# Side chains at the interface: a minibinder for an Abi-like protein

The target is a bacterial Abi-like protein.

Target sequence: MKKALNIDQQIAKLKSHGMEFDNEEKAKEILLDIGYYRLGFYSFPFETTFPRINNRDHKLKKGTTFKSVYDLYEFDTKLRRILLNALDRIEVNIRTQIIYTVSNYYTDSPTWFANPDIMKSDFISNFDIMVYKAMQDNPIIKRHHQRYPDDKYPPAWKTIEFMTLGNIVSLYKSIKSERLKYIIAQHYGCSTGVFINYLDTIRVIRNRCAHGSCIYNISIPIGIKAIPANIDRDSRHNINGVIAVIKYILGTISKNRKEDLNNEIISTFKNIQSQETKKIVADCTKIII

Starting binder sequence: MIDFTKFSNKELKTLLFAVFDVMDANGFSISDYSKGIYKDDPLAQLLFGISEEIQEILYERSQ

The two are predicted to dock like this:
């Protein structure tokens, strides 16, 4: 087990790896703010052995500065916030479309998410533990049960409102009717299979953004479907492809919001100060300008 | 081999919805198909193959 390093020892260790410092006092403030270990995620692409992940010696490329590494951290942080904002709007829209479409398809089943004729058995058997338990302390849910004590669940438009994106993706996948899944997917101009692929992509990036994880170098294990988001062959697994999915879905909701997102992303790239960081970002994201 | 591009959008949608009805009757789902659960099931492979091809043609025609 390694001993904890104080800030002066952390600076010395970074220097021993080849990191150059213009302002050590500012670097100490940043290390106290974000942590030595977290900074390491952003120094990785500056290593001489990059992109190798095995047997790293942590030796940095000649001329690597603390500011360049921190500029990458700042870029990634800003991009995460921009994408989260777009993802929140997408989540609300998809939730609304699922509630509306399914509730109007099965008008006699206001709690259709718990109906075994409509939903796969795995979803129903896990619903109370994996989904409903988390919302039982919600005042709106409590008030419904107080007013309607015989209801096991509130109607779909109330219950589904408080589901997470992960719950919503699982809910959609668990609908028995392939016809109904197709109708929902067509609202977004997707085949059913493509829509599921895009939902999975959105779930992965949303979780990483929410946990403050690195996104500049994200790798999506299952390839992102190229059509209809027009994803380049080189980008089926990286943040460029992820951004294309987000832009595509947002564009089906609002062309103005898609354009705003595009402009915010462009601005984030243009505002990178360090030239070495610009090169690293271009190489890792496959996004030029 | 059936060339689905020779059929109208109306004919393709009719077939697609019939394919969905057969999937539903057999308990087939696209999520299980994507996981490879039906890799040795020739009926499932056929139905999802037809569904995907028809959906792709209808998408291309909508461009």
């Amino acid at each position: 087990m390694k001993k904890a390093l104080n800030i002066d020892q952390q600076i010395a260790k970074l220097k021993s790896h080849g990191m150059e410092f213009d302002n050590e006092e500012k670097a100490k403030e940043i290390l106290l703010d974000i942590g030595y270990y977290r900074l390491g995620f952003y120094s990785f692409p500056f290593e001489t052995t990059f992109p190798r992940i095995n047997n790293r010696d942590h030796k940095l490329k000649k001329g690597t500065t603390f500011k360049s590494v921190y500029d990458l951290y700042e870029f990634d942080t800003k991009l995460r916030r921009i994408l989260l904002n777009a993802l929140d709007r997408i989540e609300v829209n998809i939730r609304t479309q699922i509630i509306y479409t399914v509730s109007n398809y099965y008008t006699d089943s206001p709690t259709w998410f718990a109906n075994p004729d409509i939903m796969k058995s795995d979803f129903i058997s896990n619903f109370d533990i994996m989904v409903y338990k988390a919302m039982q302390d919600n005042p709106i849910i409590k008030r419904h049960h107080q007013r309607y004590p015989d209801d096991k669940y509130p109607p779909a438009w109330k219950t589904i409102e408080f589901m997470t994106l992960g719950n919503i993706v699982s809910l959609y996948k668990s609908i028995k009717s392939e016809r109904l899944k197709y109708i929902i997917a067509q609202h977004y101009g997707c085949s059913t299979g493509v829509f599921i692929n895009y939902l999975d992509t959105i779930r992965v990036i949303r979780n990483r953004c929410a946990h403050g994880s690195c996104i500049y170098n994200i790798s999506i294990p299952i390839g992102i479907k190229a059509i209809p988001a027009n994803i380049d062959r080189d980008s089926r697994h990286n943040i460029n492809g992820v951004i294309a999915v987000i832009k595509y879905i947002l564009g089906t909701i609002s062309k103005n919001r898609k354009e705003d997102l595009n402009n915010e992303i462009i601005s984030t790239f243009k505002n990178i100060q360090s030239q070495e960081t610009k090169k690293i970002v271009a190489d890792c994201t496959k996004i030029i300008i | 081999m059936i060339d689905f591009t020779k059929f109208s959008n109306k004919e393709l949608k009719t077939l697609l919805f019939a394919v969905f009805d057969v999937m539903d009757a057999n308990g087939f789902s696209i999520s299980d198909y994507s996981k490879g659960i039906y890799k040795d099931d020739p009926l499932a492979q056929l139905l999802f193959g037809i569904s995907e091809e028809i959906q792709e043609i209808l998408y291309e025609r909508s461009q």

All structures and changes in binding described here are computed predictions, not experimental observations.

## The first and second helices

Phe20, on the binder's first helix, rests against the target's Glu178, Arg179 and Tyr182. How does a variant with glutamine in place of Phe20 compare with the starting design?

Prediction: It ranks lower, so the starting design remains the current lead. The variant cannot be placed reliably on the target. A flexible, polar amide is probably a poor replacement for a broad ring lying against tyrosine and the carbon stems of charged side chains.

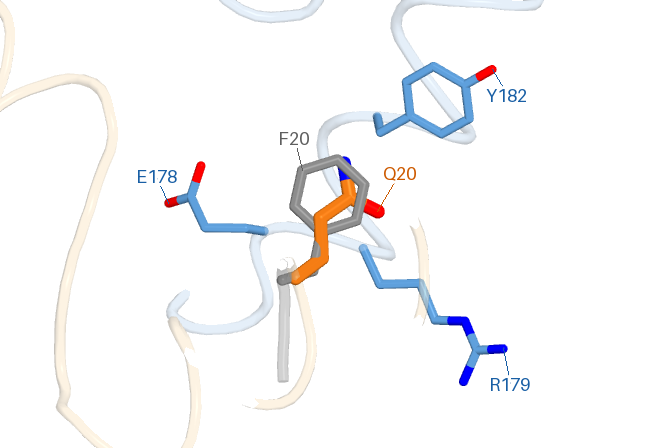
Glutamine (orange) in place of the binder's Phe20 (gray), with target residues Glu178, Arg179 and Tyr182 in blue. Only one of the repeated predictions is pictured each time, with dashes for its possible hydrogen bonds; a bond that most other predictions lack is treated as absent in the text.

On the binder's second helix, Ser31 only grazes the target's Lys173 and Ile196. What is the effect of aspartate in place of Ser31?

Prediction: The variant ranks higher and becomes the current lead. Asp31 lies against the target's Lys173 and forms a salt bridge with it. The likely gain is a negative charge near a lysine that serine hardly engages.

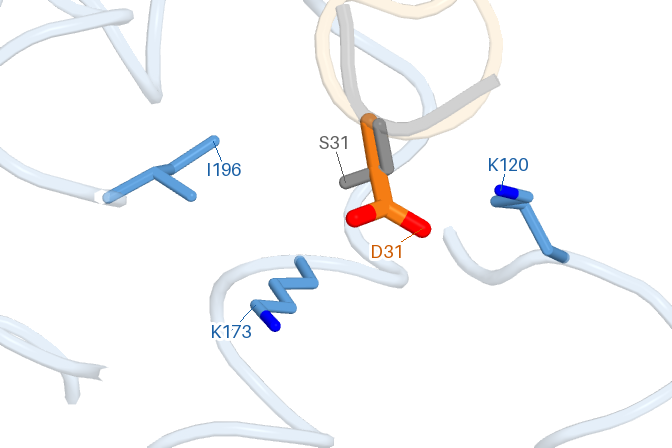
Aspartate in place of Ser31, with the target's Lys120, Lys173 and Ile196.

With Asp31 carried forward, the binder's Phe20 still covers the target's Glu178, Arg179 and Tyr182. How does serine in place of Phe20 fare?

Prediction: It ranks far lower, and the lead is unchanged. No dependable bound arrangement emerges, but a small hydroxyl side chain would presumably leave bare most of the surface the ring covers.

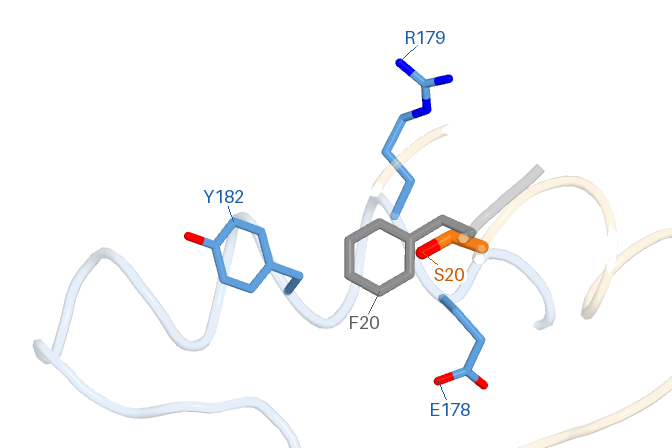
Serine in place of Phe20, with the target's Glu178, Arg179 and Tyr182.

The binder's Asp24 touches the target's Ser177 and hydrogen-bonds to the backbone of neighboring Glu178. What follows from serine in place of Asp24?

Prediction: This variant ranks higher and takes over as the current lead. Ser24 hydrogen-bonds to the target backbone at both Lys176 and Glu178. Elsewhere, binder Ile30 loses its packing against target Glu178, and binder Gln55 loses its contact with target Ser191 and its bond to the Thr192 backbone. A small, neutral hydroxyl may fit this backbone well enough to outweigh those losses, while also removing a negative charge near Glu178.

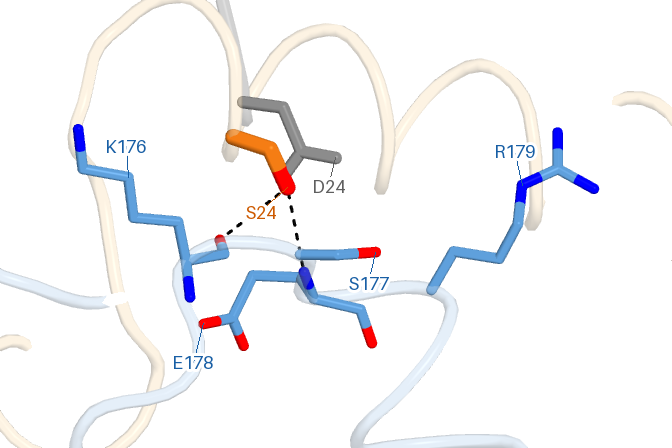
Serine in place of Asp24, with the target's Lys176, Ser177, Glu178 and Arg179.

The lead now carries Asp31 and Ser24, and its Phe20 meets the target's Glu178, Arg179 and Tyr182. Where does alanine in place of Phe20 rank?

Prediction: Far lower, so Phe20 stays. Alanine still touches Glu178 and Arg179 but falls short of Tyr182. The binder's Ile30 and Gln55 regain the contacts they lose when Ser24 is introduced, yet these apparently cannot make up for the missing ring.

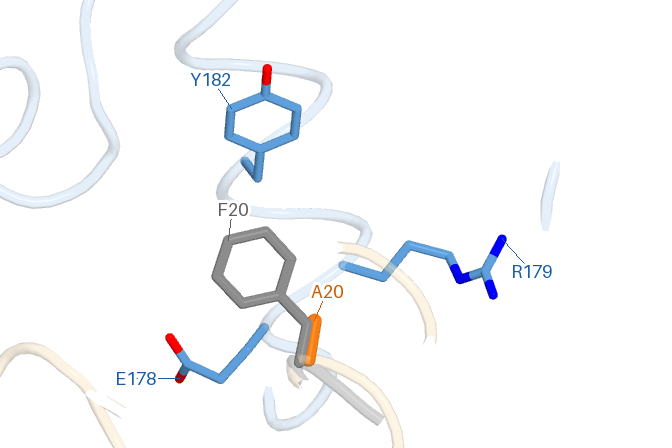
Alanine in place of Phe20, with the target's Glu178, Arg179 and Tyr182.

Next along the first helix, the binder's Asp21 forms a salt bridge with the target's Arg179. What does glutamine in place of Asp21 do?

Prediction: The variant ranks far lower and is set aside. Its position on the target is uncertain. Glutamine can hydrogen-bond but has no charge to pair with arginine, which suggests that the charge matters.

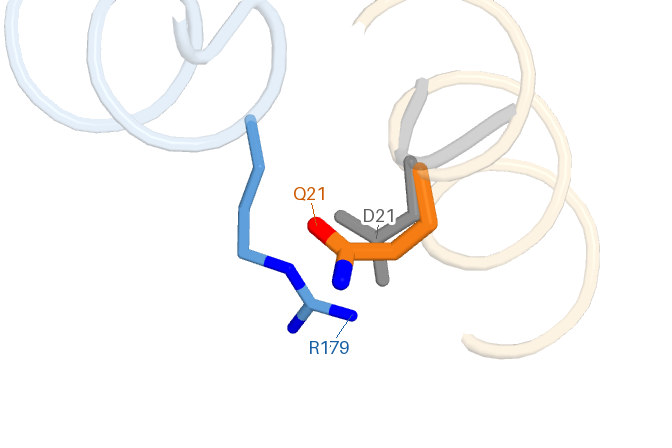
Glutamine in place of Asp21, laid onto the earlier design's pose, with the target's Arg179.

## The third helix and the loop after the first

In the current lead, Gln55 on the third helix leans against the target's Tyr182. How does asparagine in place of Gln55 compare?

Prediction: The ranking is about the same, and Gln55 is retained. The shorter amide hydrogen-bonds to Tyr182 and touches the target's Ser191, but no longer packs against the tyrosine. The gains and the loss may roughly cancel.

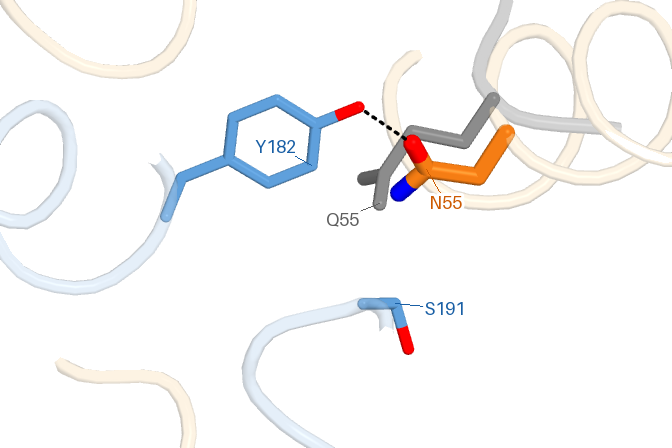
Asparagine in place of Gln55, with the target's Tyr182 and Ser191.

Phe28, in the loop after the binder's first helix, makes only glancing contact with the target's Glu178. What happens with tyrosine in place of Phe28?

Prediction: The variant ranks about level with the lead and is not carried forward. Tyrosine also just brushes Glu178, so its added hydroxyl seems to find no useful partner.

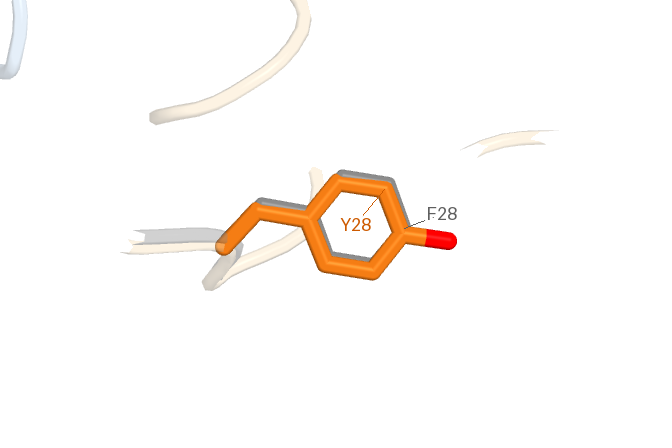
Tyrosine in place of Phe28, with no target residue close enough to be drawn.

## The first helix and its adjoining loop

The binder's Phe17 sits about a helical turn from Phe20, against the target's Arg179 and Tyr182. How does glutamine in place of Phe17 rank?

Prediction: It ranks far lower, leaving the lead as it is. Gln17 hydrogen-bonds to Arg179 but gives up the ring's packing. The binder also loses the Asp21 salt bridge and Ser24's bonds to the target backbone, while its Ile30 gains contact with target Glu178, Lys181 and Gly193. The ring may therefore help seat the helix so that its polar groups meet their partners.

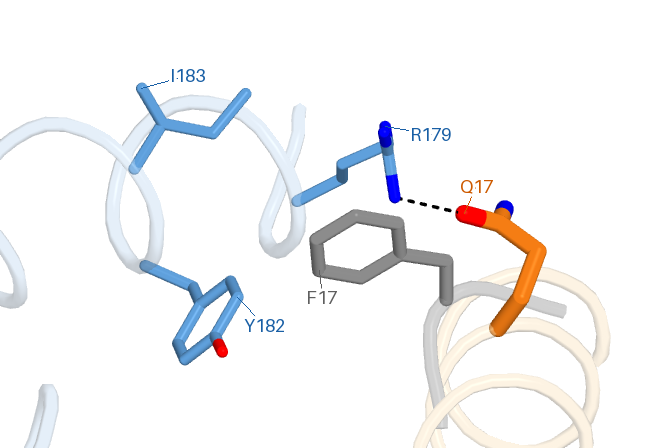
Glutamine in place of Phe17, with the target's Arg179, Tyr182 and Ile183.

The ring of the binder's Phe20 spans the target's Glu178, Arg179 and Tyr182. What is the result of isoleucine in place of Phe20?

Prediction: The substitution ranks far lower and is dropped. The modelled complex is too uncertain to assign contacts. Hydrophobicity alone appears insufficient here, perhaps because a branched side chain cannot reproduce a flat aromatic face.

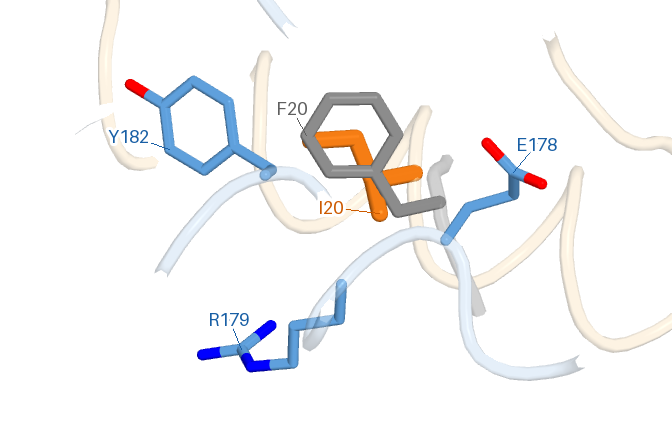
Isoleucine in place of Phe20, with the target's Glu178, Arg179 and Tyr182.

The binder's Phe17 contacts both Arg179 and Tyr182 of the target. What about isoleucine in place of Phe17?

Prediction: This ranks lower, and the lead keeps Phe17. Isoleucine holds on to Arg179 but loses Tyr182. The drop is smaller than with glutamine, plausibly because some nonpolar packing survives, along with the neighboring polar contacts.

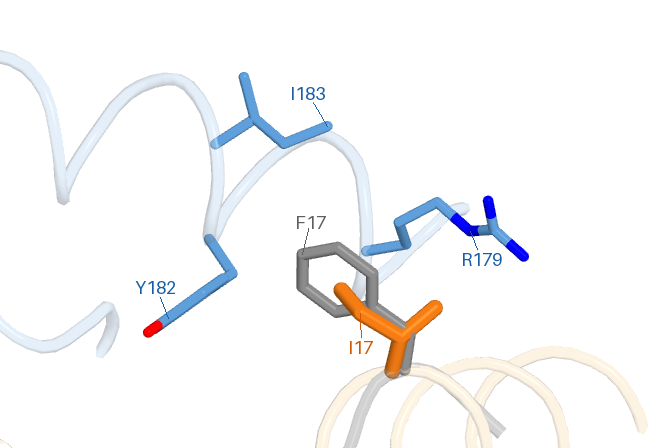
Isoleucine in place of Phe17, with the target's Arg179, Tyr182 and Ile183.

The carboxylate of the binder's Asp21 pairs with the target's Arg179. How does the design respond to histidine in place of Asp21?

Prediction: It ranks far lower, so Asp21 remains. No trustworthy placement is obtained. Histidine is bulkier and mostly neutral, so, like glutamine, it probably cannot replace the attraction between opposite charges.

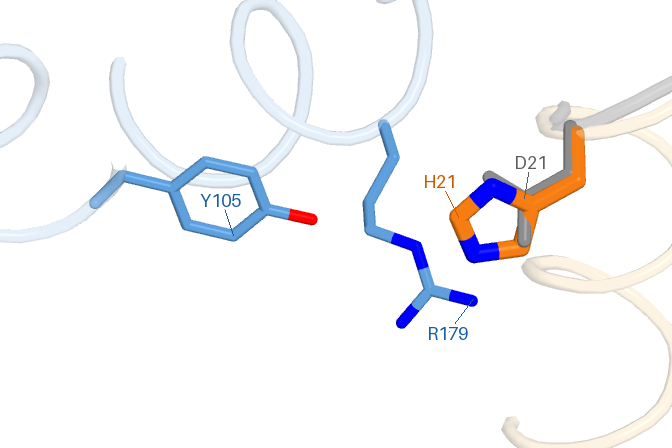
Histidine in place of Asp21, laid onto the earlier design's pose, with the target's Tyr105 and Arg179.

Back in the binder's loop, Phe28 scarcely reaches the target's Glu178. Where does histidine in place of Phe28 leave the ranking?

Prediction: Essentially unchanged, and the current lead stands. His28 is just as marginal to Glu178, although binder Ile30 gains packing against that glutamate. This position seems too peripheral for the choice among these rings to matter.

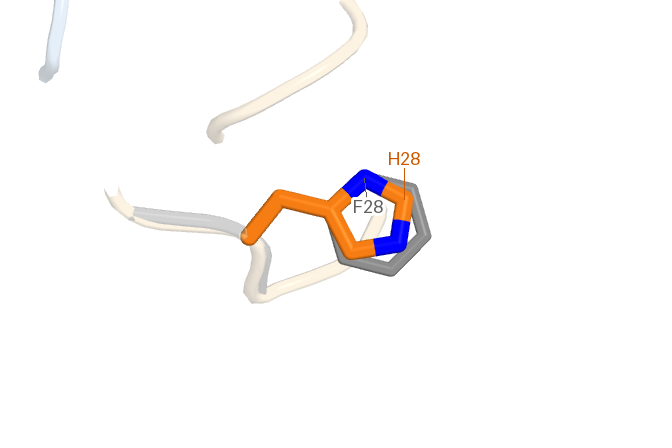
Histidine in place of Phe28, with no target residue near enough to be shown.

## The third helix beside the target's Tyr182

The side chain of the binder's Gln55 lies against the target's Tyr182. What comes of histidine in place of Gln55?

Prediction: The variant ranks higher, and His55 joins Ser24 and Asp31 in the current lead. Histidine both packs against Tyr182 and hydrogen-bonds to it, and also touches the target's Ser191. Binder Tyr59 gains contact with target Pro228. A polar ring probably helps by combining the tyrosine packing of glutamine with the hydrogen bond of asparagine.

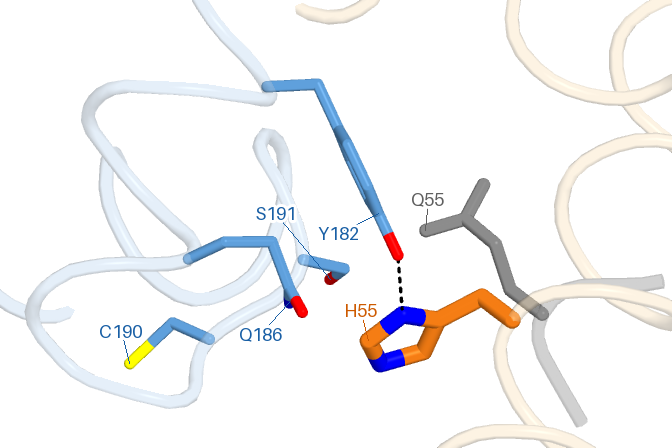
Histidine in place of Gln55, with the target's Tyr182, Gln186, Cys190 and Ser191.

The binder's His55 now hydrogen-bonds to the target's Tyr182 and nestles against it and Ser191. How does phenylalanine in place of His55 compare?

Prediction: It ranks lower, so His55 is kept. Phenylalanine contacts the target's Tyr182, Cys190 and Ser191, but cannot make the hydrogen bond. That bond appears to be worth more here than additional nonpolar contact.

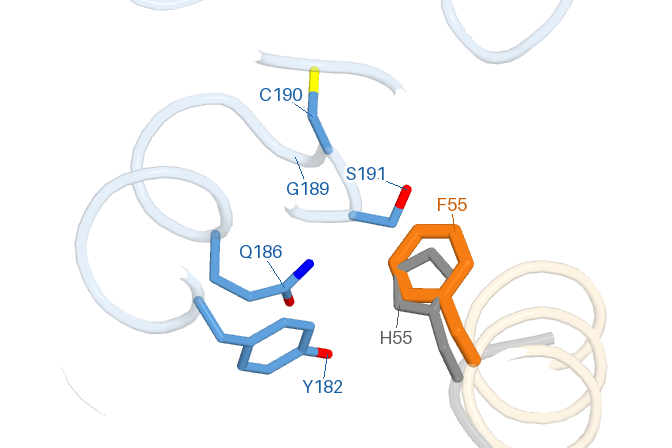
Phenylalanine in place of His55, with target residues including Tyr182, Cys190 and Ser191.

## The first helix beside the target's Arg179

In the lead carrying His55, Asp21 still forms its salt bridge to the target's Arg179. What does histidine in place of Asp21 do in this setting?

Prediction: Again it ranks far lower and is not adopted. As before, the variant has no well-defined position on the target. The change on the third helix evidently does not compensate for removing the charge pair.

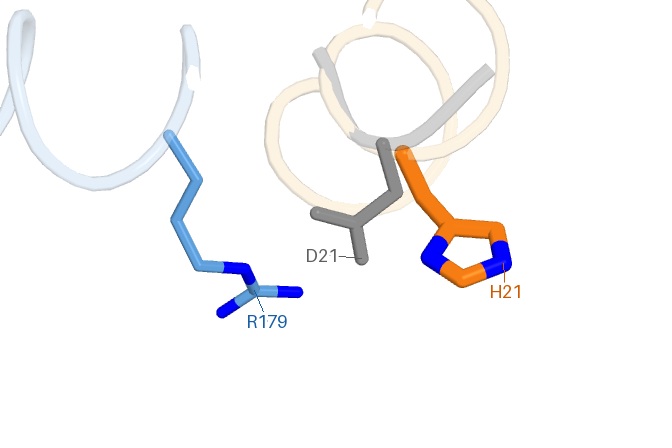
Histidine in place of Asp21, superimposed on the earlier design's pose, with the target's Arg179.

Phe20 of the same lead lies across the target's Glu178, Arg179 and Tyr182. How does isoleucine in place of Phe20 fare here?

Prediction: The variant ranks far lower, and the lead holds. Isoleucine touches the same target residues, so its partners alone do not explain the drop. Binder Ser24 loses its bond to the target's Lys176 backbone. Binder His55 stops packing against Tyr182 but bonds to the target's Ser191 backbone, and binder Asp31 regains a salt bridge to target Lys173 that the current lead lacks. These shifts suggest that the branched side chain seats the binder differently.

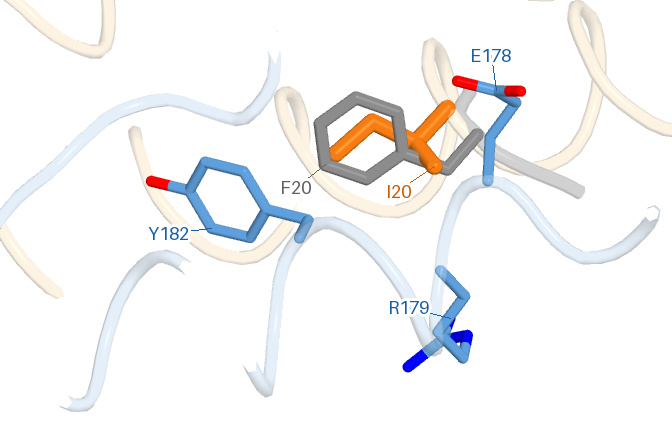
Isoleucine in place of Phe20, shown with Glu178, Arg179 and Tyr182 of the target.

## The whole interface

The best design overall has serine in place of Asp24, aspartate in place of Ser31 and histidine in place of Gln55. It ranks far higher than the starting design, and its interface is predicted with confidence.

Final binder sequence: MIDFTKFSNKELKTLLFAVFDVMSANGFSIDDYSKGIYKDDPLAQLLFGISEEIHEILYERSQ

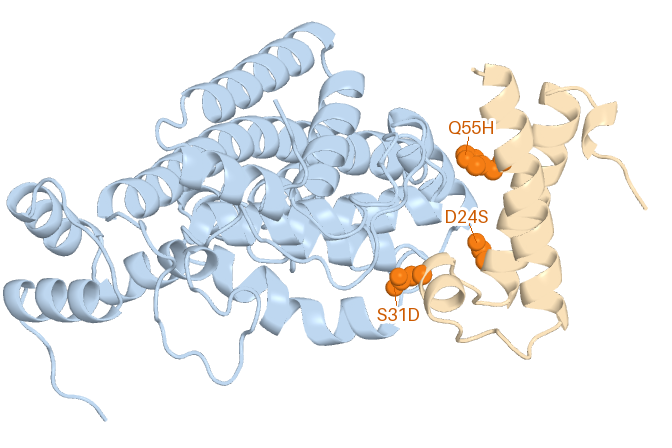
The final complex, with the target in pale blue, the binder in pale orange and the side chains that differ from the start as orange spheres.

The predictions favor a binder centered on the target's Glu178, Arg179 and Tyr182. Phenylalanines at binder positions 17 and 20 cover this patch, with Phe17 also reaching target Ile183, and aspartate at 21 pairs with Arg179. Every replacement tried at these positions ranks lower.

Around that center, the predictions favor a small hydroxyl at binder position 24 for the target backbone, an acid at 31 beside target Lys173, and a hydrogen-bonding ring at 55 against Tyr182. Asp31 touches Lys173 in the final design, although their salt bridge appears only in some variants. Binder position 28 accepts phenylalanine, tyrosine or histidine about equally. The binder's Leu16, Met23, Ser29, Ile30 and Tyr59 also contact the target, but their preferences are untested.

For stronger predicted binding, avoid small, polar or branched aliphatic replacements for the rings at 17 and 20, the loss of negative charge at 21, and a ring at 55 that cannot hydrogen-bond.